The target is a DUF2147 domain-containing protein from a Leptospiraceae bacterium. Its binding site spans several β-strands and their loops, mixing hydrophobic patches with charged side chains.

Target sequence: MSRNKIVLLTGSLLYLLSQPLFAADPDAYMGTWLTQDGDSKITLFRCGKDTNGDGKLDNACGKITWLKEPNYPAGDQEAGKPKHDRNNPNASKRSRPIQGMFLVWGFQWDGSKWAGGNIYNPTDGKTYSCFLDLQSANKLLVRGFVGVSFLGKTVYWSR

The starting design is a 65-residue minibinder, a long loop followed by three helices: VDSFLSFLFGDDDDDGEGSVSFKTMKKAAANGVKTPEDAKAVFSEEELEEMARAEEEFRKEQAEQ

Structure prediction before any mutation:
């Protein structure tokens, strides 16, 4: 075996060893996650276009698929009614149910995590920048922020 | 206070390391802060020090992952 062939094999092995073996799987994020306080579940899925033609959509999105308390409690002005997007700044959108709505969307895979996305907060009716960073098979870091990533808050979702 | 929405931002009393308060995030959004230079025009020196501490903590946490 020539020294040149050994060098090429060594170079290829170093390239293969520099690839993440377990940490950077964009599809490992998909599925249903329990929010940090246990009040809801968010189902993540591929969305957008398939620009690569590989049969996988480019982006990640998430919908609220379960609420622990789907109806407004006693004492609320709308007690017993299903929760809806009543704080939305657009009056025509306020009747939309919370359950089944998009919560997060527009994420792009950056090689290590789902970044460049959006998160909507139905409490204040505002949309924030967001990224998702899978910590383990059962722990998902979710960070919402304004402008720069350090002007933000982090929560963890579990499954 | 709407408890079903704490999954995003929680109460301000529950802020973790590397987080700024909800009040700070809402002020930044209302003033269209996009860059650190924008923040200098909007926030007090004390608020900017809060952000610097939060940035250091957040970057340290990310580096340890």
């Amino acid at each position: 075996m020539s020294r040149n062939k050994i060098v090429l094999l060594t170079g290829s092995l170093l390239y293969l060893l520099s690839q993440p073996l377990f940490a950077a799987d964009p599809d490992a994020y998909m599925g249903t996650w329990l929010t940090q306080d246990g009040d809801s579940k968010i189902t993540l899925f591929r969305c957008g276009k398939d620009t690569n033609g590989d049969g996988k959509l480019d982006n990640a999105c998430g919908k609220i698929t379960w609420l622990k308390e789907p109806n407004y409690p006693a004492g609320d002005q709308e007690a017993g009614k299903p929760k809806h997007d009543r704080n939305n700044p657009n009056a025509s959108k306020r009747s939309r149910p919370i359950q089944g709505m998009f919560l997060v969307w527009g994420f792009q895979w950056d090689g290590s995590k789902w970044a460049g996305g959006n998160i909507y907060n139905p409490t204040d009716g505002k949309t924030y920048s967001c990224f998702l960073d899978l910590q383990s098979a059962n722990k998902l870091l979710v960070r919402g922020f304004v402008g720069v990533s350090f002007l933000g808050k982090t929560v963890y979702w579990s499954r | 206070v709407d408890s079903f929405l704490s999954f995003l931002f929680g109460d301000d009393d529950d802020d973790g390391e590397g987080s700024v308060s909800f009040k700070t995030m809402k002020k930044a959004a209302a003033n269209g802060v996009k860059t650190p230079e924008d923040a200098k025009a909007v926030f007090s020196e004390e608020e900017l020090e809060e952000m610097a501490r939060a940035e250091e903590e957040f970057r340290k946490e990310q580096a340890e992952q």

All structures and binding changes described here are computational predictions, not experimental observations. Each variant mutates the working design, the best binder so far, and is compared with it.

The first variant combines Leu5Ile, Ser6Phe and Gly10Val in the long loop. Leu5 rests on target Pro122 and Thr123, Ser6 grazes target Asp37 and Asp39, and Gly10 brushes target Lys153. Predicted binding is essentially unchanged, so the starting design stays. Ile5 keeps only the proline contact, while Phe6 packs against target Asp37; loss and gain may cancel.

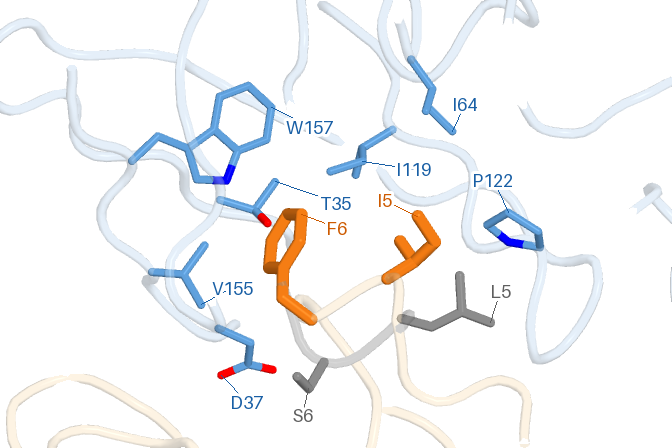
Ser6Phe and Leu5Ile near target Asp37 and Pro122, with old side chains gray, new ones orange and target residues blue. Here and below, any dashes link polar atoms that lie close in one sampled model; the description keeps to bonds found in a majority of the models.

Next come Ala30Asp and Phe58Tyr. Ala30, in helix 1, has no lasting target contact, while Phe58, in helix 3, lies against target Phe131 and Arg143. This variant outperforms the start in silico and becomes the working design. Asp30 forms a salt bridge with target Lys126, and Tyr58 meets target Arg143, Ser149 and Phe150. Binder Asp12 also pairs with target Lys153. Charge complementarity plausibly contributes, although neither mutation is tested alone.

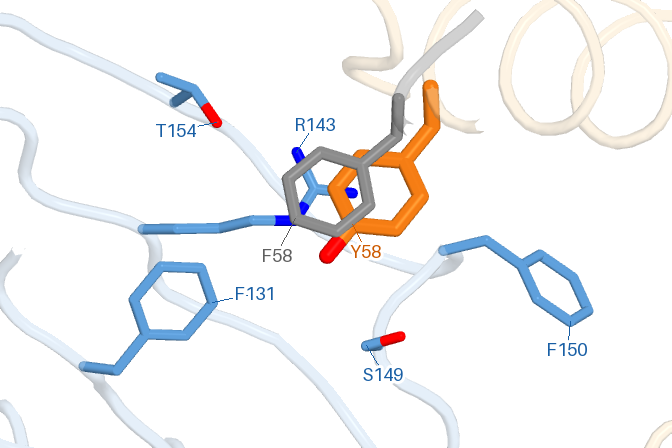
Phe58Tyr among target Phe131, Arg143, Ser149 and Phe150.

Phe22Met and Ala28Val both alter helix 1, where Phe22 skims target Asn121 and Lys153 and Ala28 sits against target Val146. Predicted binding is weaker, and the pair is dropped. Met22 reaches target Tyr128 and Val28 keeps its partner, but binder Asp12 loses its salt bridge and binder Val20 leaves target Leu151. The β-branched valine may fit this helical position poorly.

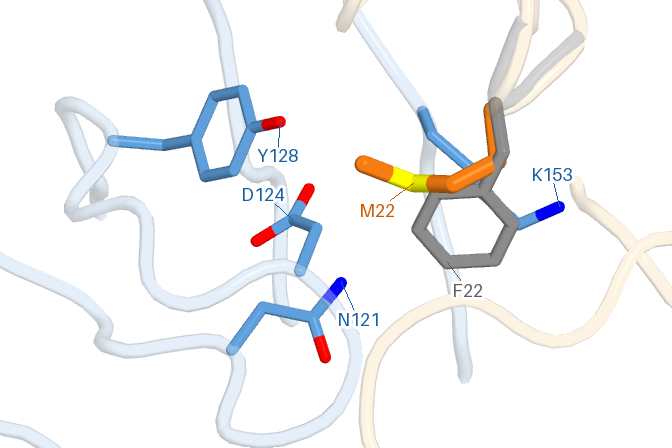
Phe22Met beside target Asn121, Tyr128 and Lys153.

Asp14Leu and Gly18Ile change loop residues whose backbones hydrogen-bond to target Gln36 and Arg143, respectively; Asp14 also lies near the like-charged target Asp37. The pair is predicted to destabilize the complex severely and is discarded. No reliable bound arrangement emerges, so new contacts cannot be read. Bulky hydrophobic residues may disfavor the loop shape those hydrogen bonds require.

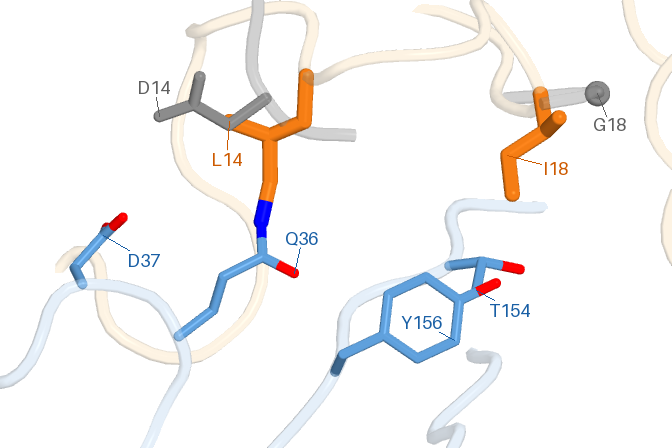
Gly18Ile and Asp14Leu with target Gln36, Asp37, Thr154 and Tyr156.

Another variant joins Leu5Ala, Lys34Arg and Glu55Gly. Leu5 contacts target Thr123, Lys34 grazes target Gly147 and Val148 from a connecting loop, and Glu55 in helix 3 leans on target Phe150. The set is expected to hurt binding and is not kept. Ala5 and Arg34 make only glancing contact, and Gly55 makes no steady one. Glycine may cost both packing and helix stability, though its effect is not isolated.

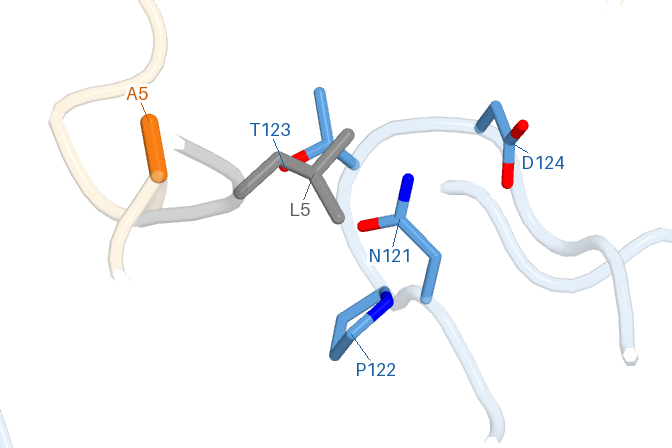
Leu5Ala beside target Pro122 and Thr123.

Phe4Leu alone replaces a loop ring lying on target Ile98 and Pro122. Predicted binding holds level, and the working design stands. Leu4 merely brushes target Lys83, suggesting that the aromatic contacts contribute little.

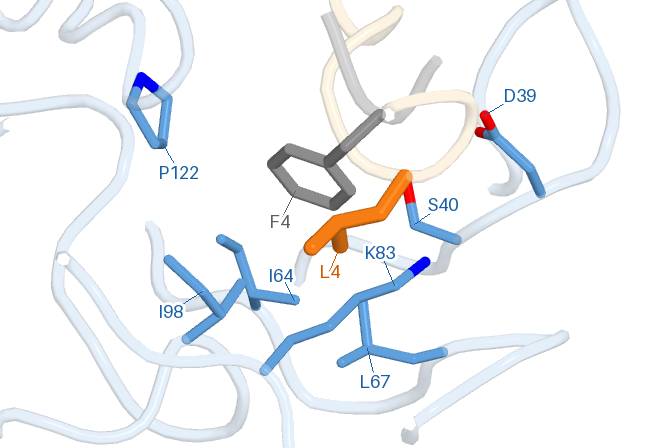
Phe4Leu near target Lys83, Ile98 and Pro122.

Phe4Leu now appears with Leu5Gly and Ser19Asn. Phe4 and Leu5 cover target Ile98, Pro122 and Thr123, while Ser19, farther along the loop, touches target Lys153 and hydrogen-bonds to the backbone of target Thr154. The combination is expected neither to help nor to hurt, and is set aside. Gly5 gains a backbone hydrogen bond to target Thr123 and Asn19 bonds to target Arg143, perhaps offset by lost polar contacts at binder Asp12 and Asp14.

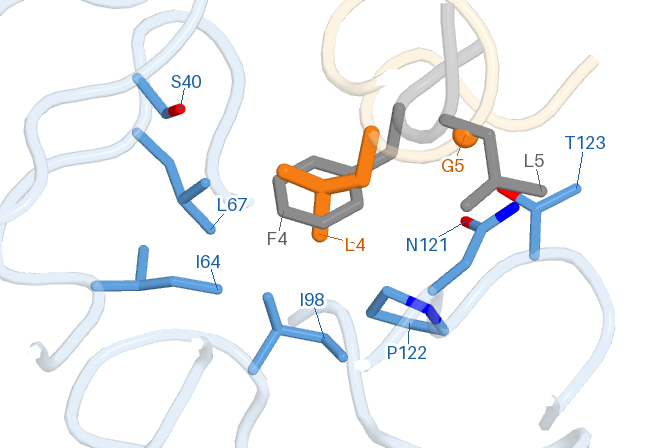
Phe4Leu and Leu5Gly with target Ile98, Pro122 and Thr123.

Ser21Thr adds a methyl group to a loop residue with no persistent target partner. It underperforms in silico, so serine stays. Thr21 also lacks a partner, and distant binder Tyr58 loses its packing against target Phe150. The local contacts do not explain the result.

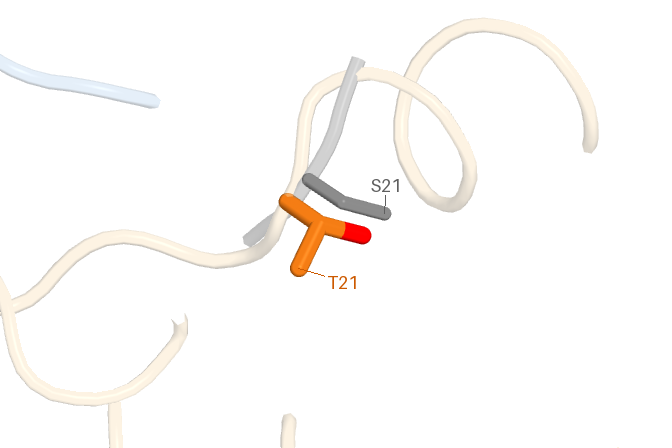
Ser21Thr, with no target residue close enough to draw.

Phe4Ser puts a small polar group in place of the ring on target Ile98 and Pro122. Predicted binding is about the same, and the mutation is not adopted. Ser4 only skims target Asp39 and Lys83, but binder Leu5 takes up the contact with target Ile98, possibly compensating.

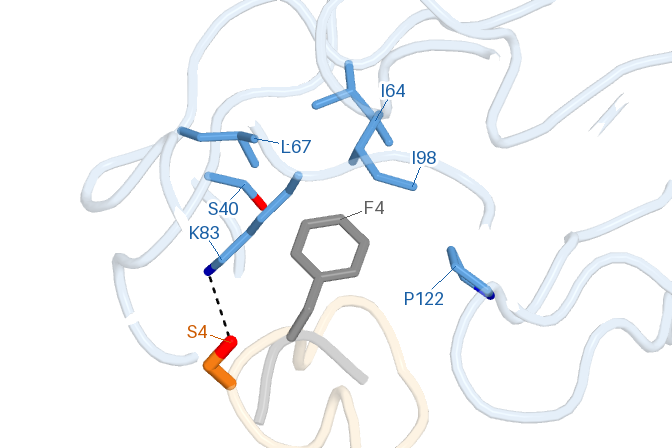
Phe4Ser near target Lys83, Ile98 and Pro122.

Phe4Leu and Phe22Met are then combined with Met51Ile. Phe4 rests on target Ile98 and Pro122, Phe22 grazes target Asn121 and Lys153, and Met51 in helix 3 contacts target Leu151. The trio is predicted to boost binding and is carried forward. Leu4 brushes target Thr123, Met22 packs against target Tyr128, and Ile51 retains target Leu151. Because Phe4Leu alone is neutral, the gain probably involves the other two, and the earlier setback with Met22 may reflect its companion, Ala28Val.

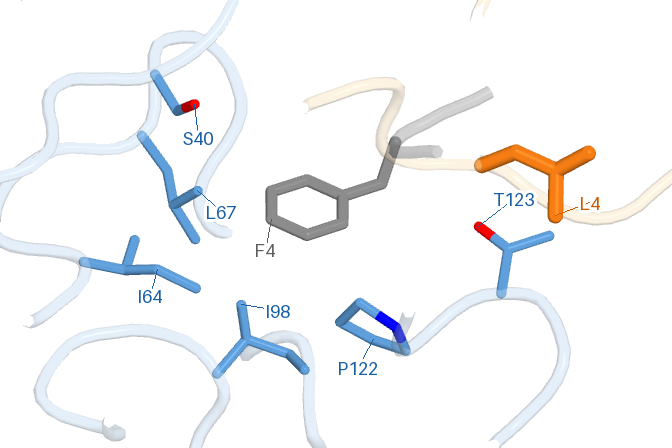
Phe4Leu with target Ile98, Pro122 and Thr123.

Gly10Ser changes a loop residue in faint contact with target Asp37 and Lys153. Predicted binding is stronger, and this becomes the working design. Ser10 hydrogen-bonds to the aspartate and, through its backbone, to the lysine, while binder Ser6 and Leu8 gain packing. A small hydroxyl side chain seems to suit these charged neighbors and may steady the loop.

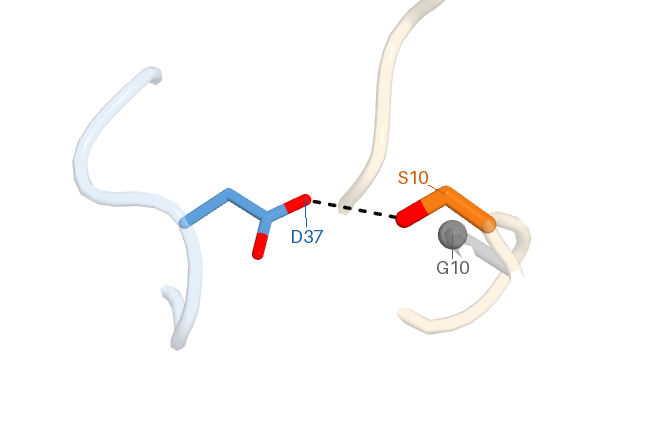
Gly10Ser beside target Asp37.

Asp2Trp, Ser6His and Tyr58Asn follow. In the loop, Asp2 has no steady partner and Ser6 hydrogen-bonds to target Asp37 and Asp39; Tyr58 lies against target Arg143, Ser149 and Phe150, bonding to the serine. The set is predicted to diminish binding and is dropped. Trp2 finds no partner, His6 keeps only a backbone bond to target Asp39, and Asn58 scarcely reaches target Phe150. Losing the serine's bonds, the tyrosine's packing or both could account for this.

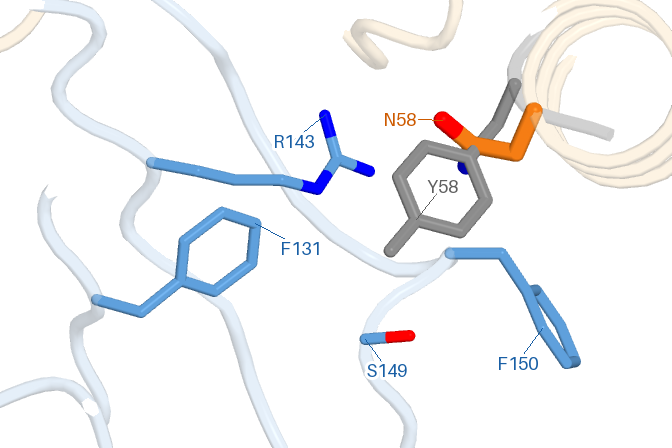
Tyr58Asn among target Arg143, Ser149 and Phe150.

The next variant carries Leu8Ala, Lys26Arg and Gln65Arg. Leu8 in the loop packs broadly on target strand residues, including Ile119, Val142 and Val155; Lys26 in helix 1 touches target Asp124; terminal Gln65 has no stable contact. Together they are predicted to stabilize the complex, and all are kept. Arg26 and Arg65 form salt bridges with target Asp124 and Asp133, respectively, while Ala8 contacts target Ile119 and Asn121. The charge pairs may outweigh the lost packing, or alanine may let the loop resettle.

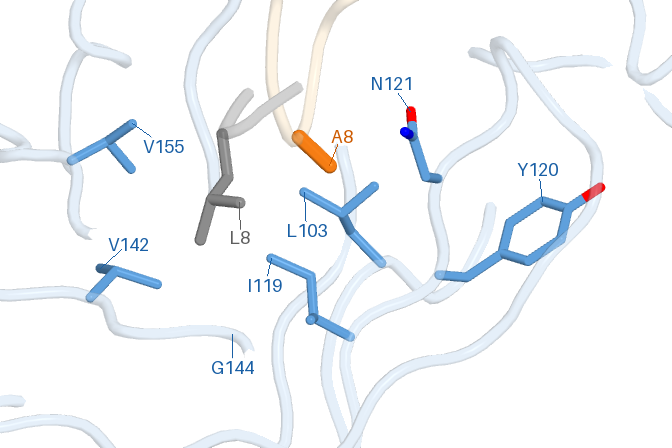
Leu8Ala among target Ile119, Asn121, Val142 and Val155.

Leu5Gly, Met25Leu and Ala39Ile span the loop and first two helices. Leu5 now contacts target Lys83, Ile98, Pro122 and Thr123; Met25 lies on target Tyr128, Phe145, Val146 and Gly152; Ala39 has no regular partner. This variant outperforms the working design in silico and replaces it. Gly5 keeps a backbone bond to target Thr123, Leu25 retains all partners except the glycine, and Ile39 reaches target Phe150 and Leu151. Covering that hydrophobic loop is a plausible, though unisolated, source of the gain.

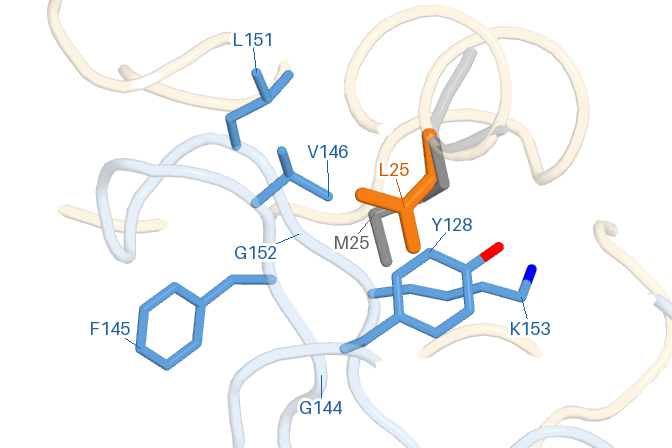
Met25Leu against target Tyr128, Phe145 and Val146.

Lys60Ala shortens a helix 3 residue without sustained target contact. Predicted binding hardly moves, so lysine remains. Ala60 is equally unengaged, as expected for a position outside the interface.

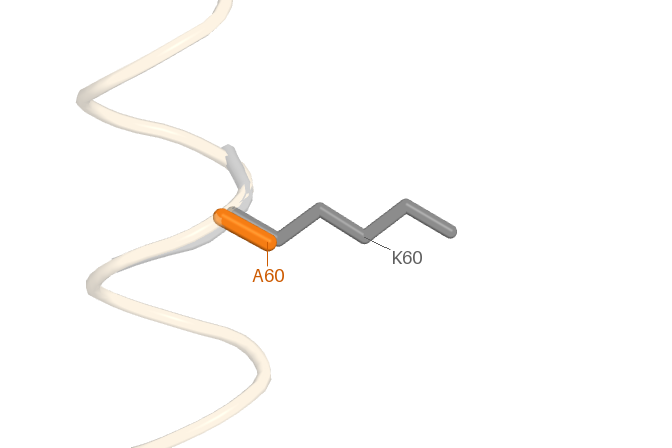
Lys60Ala, with no target residue near enough to show.

Gly16Ala, Glu17Leu and Leu25Arg are tried together. In the loop, Gly16 pairs backbone to backbone with target Thr154, and Glu17 grazes target Arg143 and Thr154; Leu25 sits on target Tyr128, Phe145 and Val146. Predicted binding is far weaker, and the variant is rejected. It has no dependable placement on the target. Arginine may put a charge into a hydrophobic patch, and replacing glycine may strain the loop.

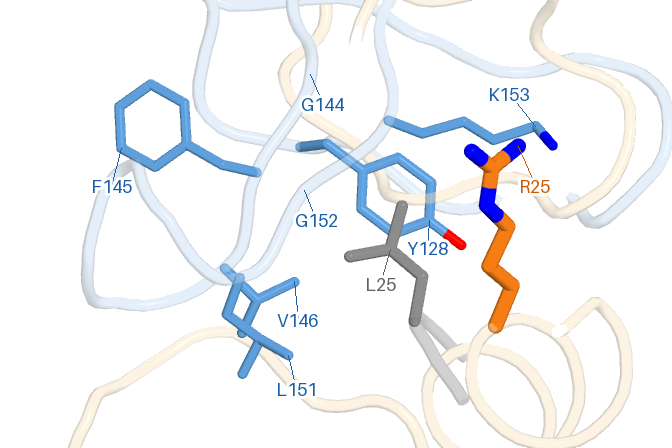
Leu25Arg laid onto the earlier design's pose, near target Tyr128, Phe145 and Val146.

The best design overall carries Phe4Leu, Leu5Gly, Leu8Ala, Gly10Ser, Phe22Met, Met25Leu, Lys26Arg, Ala30Asp, Ala39Ile, Met51Ile, Phe58Tyr and Gln65Arg. Its interface is confidently modelled, and its predicted binding is far stronger than that of the start.

Final sequence: VDSLGSFAFSDDDDDGEGSVSMKTLRKAADNGVKTPEDIKAVFSEEELEEIARAEEEYRKEQAER

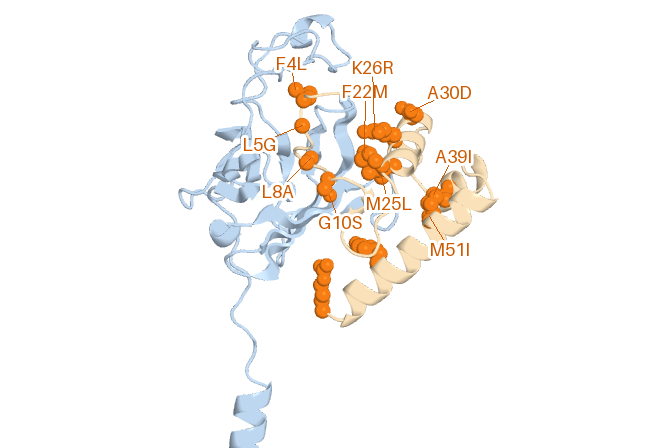
The whole final complex, with the target pale blue, the binder pale orange and side chains that differ from the start as orange spheres.

Against this target, the predictions favor hydrophobic packing bordered by complementary polar groups. Binder Met22 and Leu25 cover the patch around target Tyr128, while binder Ile39, Ile51 and aromatic Tyr58 engage the loop bearing target Phe150 and Leu151. A positive side chain at binder position 26 and a negative one at 30 match target Asp124 and Lys126. In the binder's long loop, Phe7 and Phe9 supply aromatic packing, Ser6 and Ser10 offer hydrogen bonds, and Gly16, Gly18 and Val20 bond through their backbones to target strands.

Binder position 4 tolerates varied side chains, and positions 5 and 8 can be small. The predictions disfavor threonine at binder position 21 and, with less certainty because the mutations come in groups, larger hydrophobic residues across 14 to 18, charge at 25, valine at 28, glycine at 55 and loss of the ring at 58.